# Minibinder design against an Anaerocolumna DUF3793 family protein

The starting design was a 77-residue helical minibinder modelled against a DUF3793 family protein from Anaerocolumna, whose sequence here may represent a single domain.

Target: MCNDIFSMRGDKITSYVVFILANSCMPTLLKIKPATLVNFQKKYIENTNHFFIVLNKESEQFQCSYEILYEDNRAYFIILYQTKLLRDVLNRFCENDILIRSGYLPGGDNFNKNLINLKKRFQNFKNGNSVEFPHEVGIFLGYPILDVEEFIKNNGENYILCGYWKVYHKAEEAGKTFDQFRKLREDAVKLYFSGRDLKEITSTL

Starting binder: MKEIFEFFIEMFKDEIEIFDEEDNKNIDIRIAIRNSIGAAESLISFINEKGLDDEEYKEFIEEFEELREELKEFLKK

Predicted starting complex, target first:
């Protein structure tokens, strides 16, 4: 029988945050990918201060940080990331034309400036000050660089497989990664509905 | 207990309204759509694995399947 998981967790905001993190962020929480994008609907956030207290607590226990890329009247759009992994990815590709043309700076000292730049580019797109979506975010998410390059070149068309990202190269390898991420999500959500908190979920997986 | 599944059905319907207003080529929107598909799939799997098979649970599975298919159509555009 399914338990009343909201009763078992003590409050609705904690239950909501833990669900979204379990459902969407397990590869990042488990240090498999550098970052993930998530949204939190404001309809289910009745106390904004409590929401950020909970989100901070849940993120910090897994060495994750987050940045609000933008928000509107319905949702917060957030990048959750492992700082070390994200620094490594940005350093690895710091001289790639995608990042340079989009205003990103090489060097580990510029990590925070590069996060601010990503946030600015999302906000400019969402408020109508730019027509260009910041597709370079795929690099932040740990997508294969060739797939990010081909996505931009082809305006998102002519891919050979579509899963967590649009694949242009090595579809068999990408498929295995998609299967891994799907299994992590399925296992995490099942544990969540069985009454486990996020620490228990990650320890089991 | 069944109230929890009704909550998620409402949440997915609210998300569909958001996605309908957005460009599905944008990575943030595509990720949000895929997260919702994944949640629906996991809820279906959970109901089946626990052997929750009375008529109301069968109706929940049908609703999650319909929402999953609608969400998949957003990804094709």

All structures, and all verdicts on whether a change helped, hurt or spared binding, came from computation rather than measurement.

The binder sat on the target through its first two helices and the loop between them. Helix 1 laid nonpolar side chains against target F6, F19, Y44 and F193 and acidic ones beside target K43. The loop and the start of helix 2 covered target F122, F125 and F133. Helix 2 then passed target N23 and S24 and continued along the target helix bearing V189, K190 and F193. This design served as the first lead.

1. F8L was predicted to leave the stability of the complex about the same. In helix 1, the phenylalanine had touched target F19 and F193, whereas the smaller leucine reached only F19. A nonpolar side chain with less reach apparently sufficed, but the starting design remained the current lead.

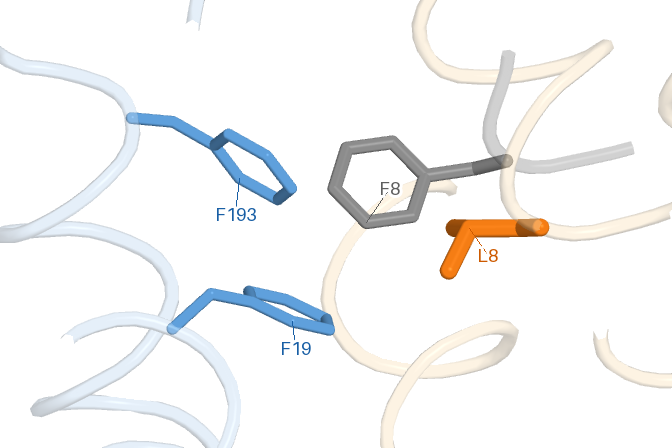
F8L beside target F19 and F193, with the old side chain in gray, the new one in orange and target residues in blue. Here and below, any dashes link polar atoms that lie close in one sampled model; some don't hold up in repeat predictions, and the text doesn't count them.

2. R30Q with L43K was predicted to destabilize the complex severely, and both changes were dropped. In helix 2, binder R30 had sat near the like charge of target K166, and binder L43 had rested against target F193. The variant could not be placed reliably, so its contacts were unknown. Putting a charge on a nonpolar surface was a plausible cause, though neither change was tested alone.

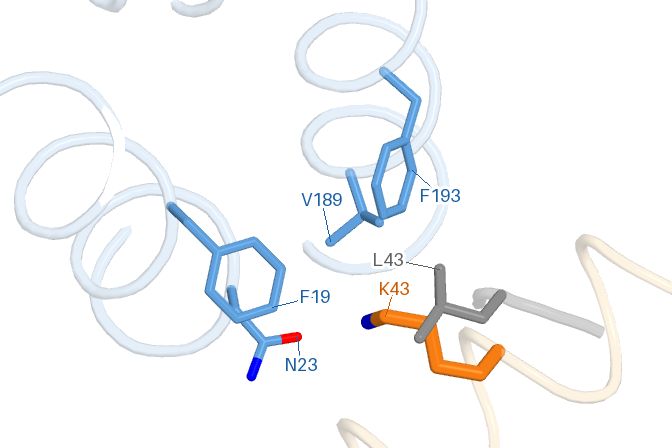
L43K with target F19, N23, V189 and F193.

3. D28A with L43R also destabilized the modelled complex greatly and was discarded. Binder D28, early in helix 2, had hydrogen-bonded to target Y70, formed a salt bridge with K126 and lain against F122 and F133. Again no dependable binding arrangement emerged. Alanine could not supply those polar interactions, and arginine brought another positive charge to position 43, so either change could have been responsible.

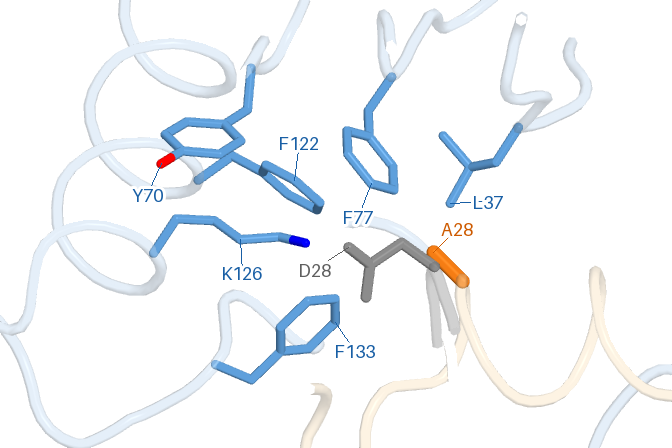
D28A among target Y70, F122, K126 and F133.

4. The pair M1R and E10L was predicted to destabilize the complex and was not kept. The binder's terminal methionine had only grazed target C2 and N3, while E10 in helix 1 had formed a salt bridge with target K43. Neither replacement made a lasting contact, and binder I18 lost touch with target R74. The missing salt bridge may have mattered, but its effect was not isolated.

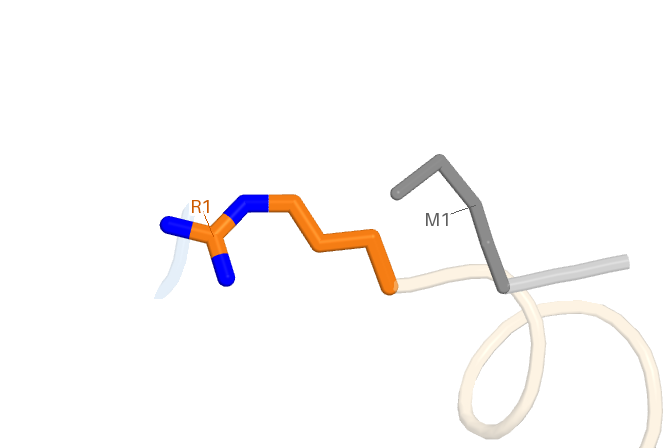
M1R, with the old binder overlaid on the new pose and no target residue near enough to draw.

5. F46W was predicted to stabilize the complex, and this variant became the current lead. The tryptophan in helix 2 kept the phenylalanine's packing against target K190 and F193 and added a hydrogen bond to S194. An indole offers both a broad ring and an NH donor, which probably suited this meeting of nonpolar surface and hydroxyl group.

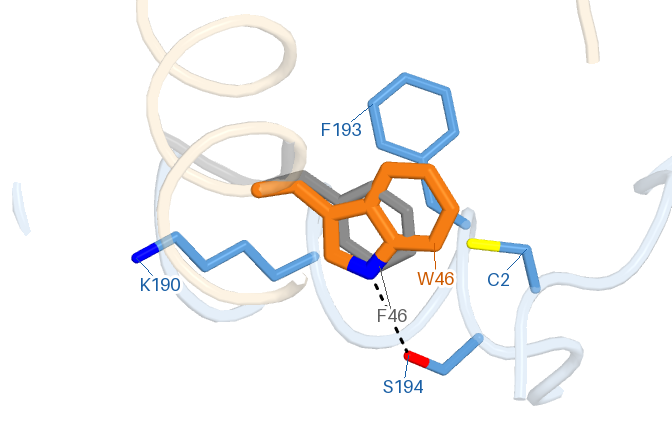
F46W against target K190, F193 and S194.

6. Adding F7W and L43I stabilized the predicted complex further, and both were carried forward. At position 7 in helix 1, the larger ring stayed on target Y44 and traded F6 for Y16. Isoleucine at 43 remained against target F193, as leucine had. Binder F12 also gained contact with target F19, and binder I18 with target N39 and A75. Better aromatic packing may have contributed, but the gain belonged to the pair.

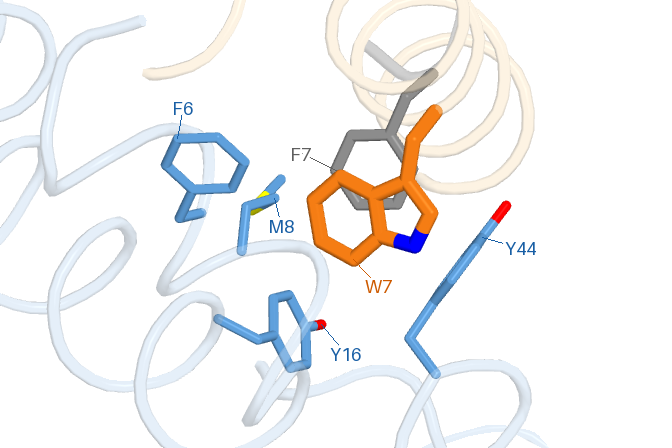
F7W near target F6, Y16 and Y44.

7. M11L with A39G was predicted to stabilize the complex, and both joined the current lead. Leucine in helix 1 preserved the methionine's packing on target Y16, F19 and Y44 and its backbone hydrogen bonds to Q41 and Y44. In helix 2, alanine had only brushed target F19, N23 and R185, whereas glycine made a backbone hydrogen bond to N23. Binder E15 gained a hydrogen bond to target N39. Removing the methyl may have allowed a closer approach, and leucine is less flexible than methionine, but their contributions could not be separated.

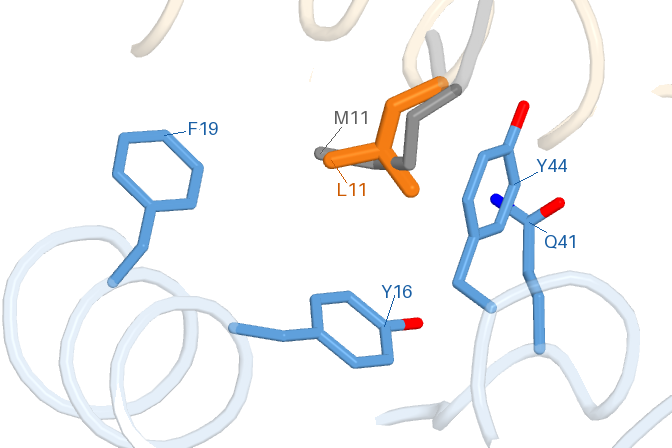
M11L among target Y16, F19, Q41 and Y44.

8. Predicted stability changed little with I4V and N26D, so neither was retained. The shorter valine in helix 1 held target F6 but lost I5. The aspartate in the loop kept the asparagine's contacts with target F125 and F133 and added a salt bridge to K126. Binder L11 and I18 lost some packing, which may have offset any gain.

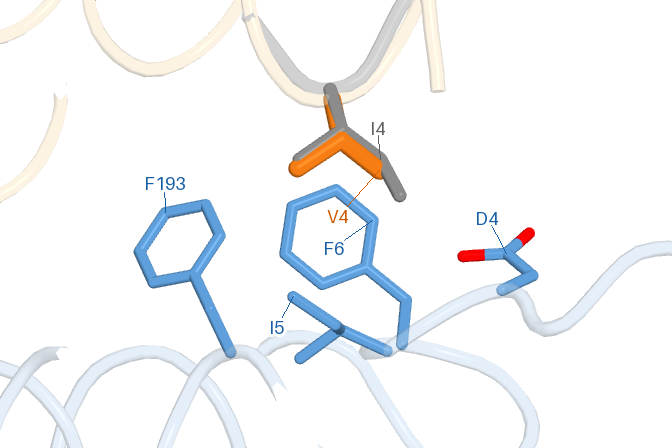
I4V near target I5, F6 and F193.

9. E22M with E56Q was predicted to be roughly neutral, and the current lead stood. Binder E22 in the loop had no consistent partner, while methionine reached target F77. Position 56 in helix 3 made no stable contact before or after. The added nonpolar contact came with lost packing of binder L11 and F12 on target F19.

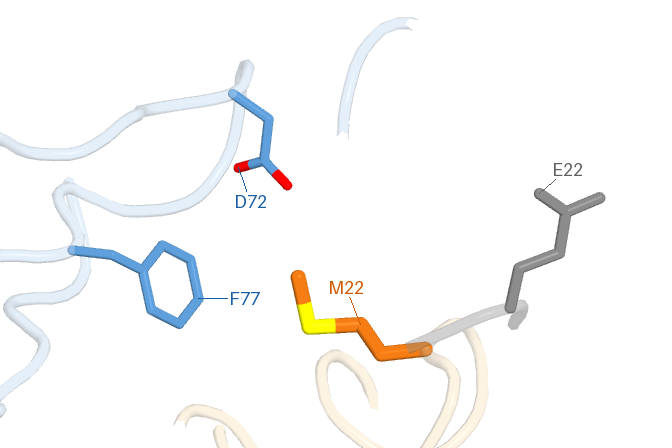
E22M near target D72 and F77, with the old binder overlaid on the new pose.

10. The changes I18M and K50Q neither stabilized nor destabilized the modelled complex appreciably and were set aside. At the end of helix 1, methionine kept target R74 and A75 but exchanged N39 and F77 for Q41. The salt bridge from binder D20 to target R74 disappeared. Position 50 in helix 2 engaged the target with neither side chain.

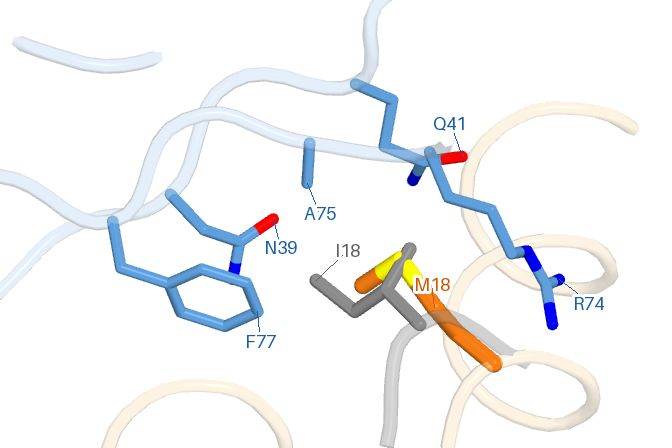
I18M beside target N39, Q41, R74, A75 and F77.

11. Pairing I18M with N35D left predicted stability much as it was, and the current lead was unchanged. Methionine shifted its contacts as before and added a backbone hydrogen bond to target R74, while binder D20 again lost its salt bridge. In helix 2, aspartate kept the asparagine's hydrogen bonds to target N23 and S24 and turned the one to R185 into a salt bridge. These exchanges appeared to bring no net benefit.

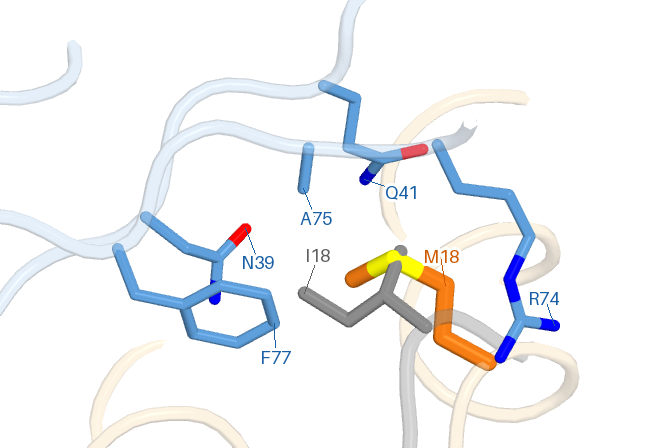
I18M in this variant, with target N39, Q41, R74, A75 and F77.

12. On its own, N26D was predicted to preserve stability without improving it and was not adopted. The loop residue still lay against target F125 and F133 and again gained a salt bridge to K126, while binder L11 and I18 lost some packing. Target K126 already had acidic partners in binder D23 and D28, so another may have added little.

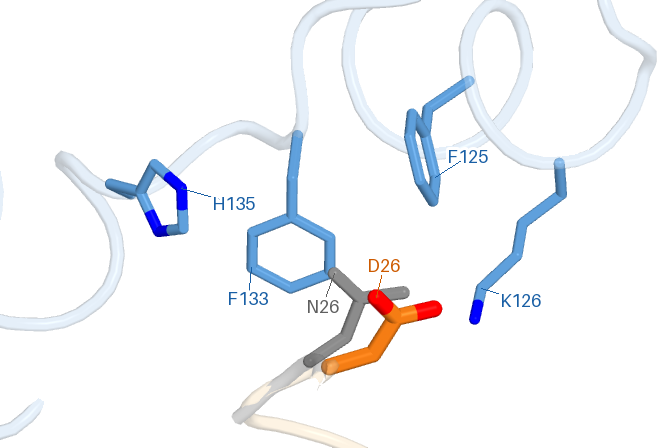
N26D beside target F125, K126 and F133.

13. N35D alone had little predicted effect on the complex and was left out. Contacts with target N23 and S24 persisted, and a salt bridge replaced the hydrogen bond to R185. The cost of stripping water from a carboxylate may have cancelled the stronger attraction.

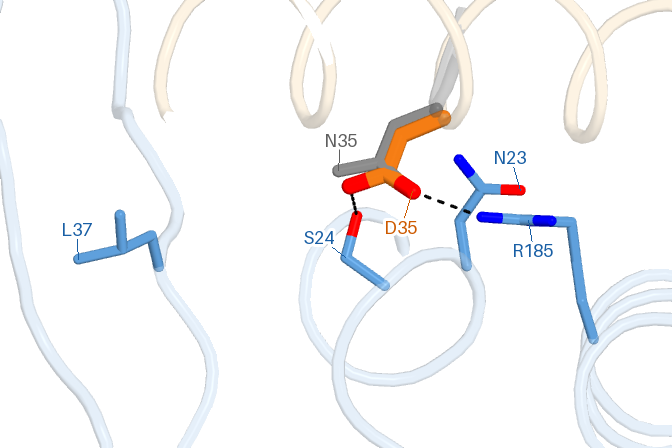
N35D with target N23, S24 and R185.

14. With I27M, the complex was predicted to be about as stable as before, so isoleucine stayed. At the start of helix 2, it had touched only target F133, whereas methionine extended to V137 and Y143 as well. Binder E17 lost a backbone hydrogen bond to target R74. The contacts did not make clear why the extra reach brought no advantage.

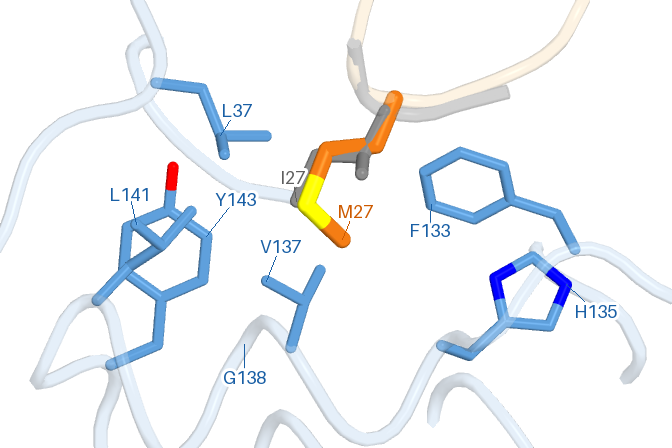
I27M near target F133, V137 and Y143.

15. Combining I27M and N35D was likewise predicted to be neutral, and the current lead held. Methionine reached beyond target F133 to V137, G138 and Y143, and aspartate again paired with target R185. Binder E10 lost its salt bridge to target K43, and binder E15 its hydrogen bond to target N39. Changes that had been neutral separately did no better together.

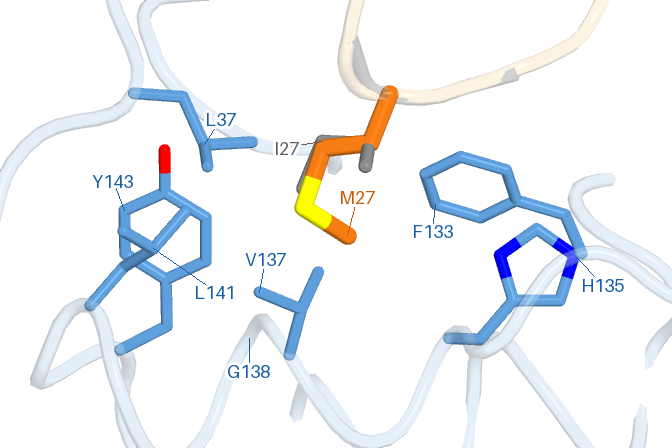
I27M in this variant, near target F133, V137, G138 and Y143.

16. I4Q with I18V made little difference to predicted stability, and neither was kept. Glutamine retained target I5 but lost F6. Valine gave up target N39, still packed on R74, A75 and F77, and added a backbone hydrogen bond to R74. Both helix 1 positions seemed to tolerate some loss of nonpolar bulk.

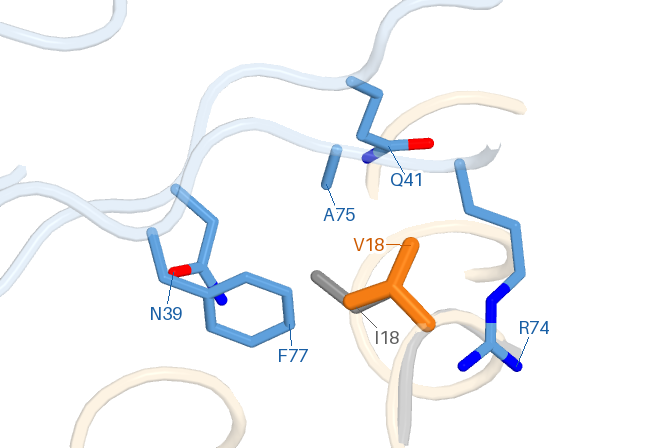
I18V beside target N39, R74, A75 and F77.

The best design overall was variant 7, carrying F7W, M11L, A39G, L43I and F46W. Its interface was modelled with confidence, and its complex was predicted to be far more stable than the starting one.

Final binder: MKEIFEWFIELFKDEIEIFDEEDNKNIDIRIAIRNSIGGAESIISWINEKGLDDEEYKEFIEEFEELREELKEFLKK

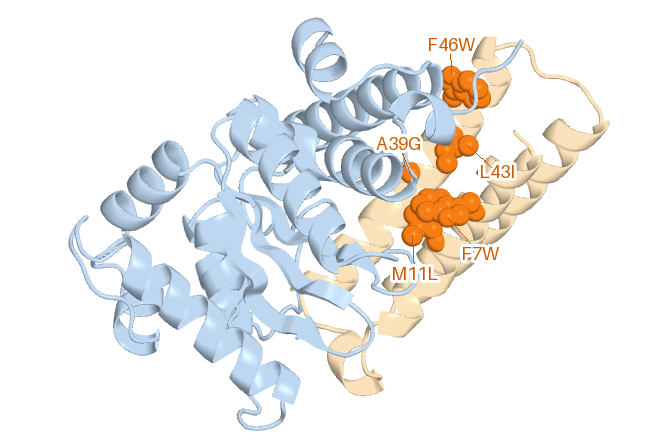
The whole final complex, with the target in pale blue, the binder in pale orange and side chains that differ from the start as orange spheres.

The predictions favored nonpolar packing on the target's aromatic surfaces, with polar partners alongside. In helix 1, that meant W7 and L11 against target Y16 and Y44, phenylalanine or leucine at 8 against target F19, and acidic E10 and D14 beside target K43. In helix 2, it meant D28 near target K126, asparagine or aspartate at 35 by target S24 and R185, glycine at 39 by target N23, and an aliphatic residue at 43 on target F193. Tryptophan at 46, spanning target K190, F193 and S194, was the only change favored in isolation.

Binder positions 4, 18, 26 and 27 accepted alternatives, and extra salt bridges at 26 or 35 or longer reach at 27 brought no predicted gain. The predictions argued most strongly against a positive charge at 43 and also cautioned against losing D28 or E10, although each of those warnings rested on paired changes.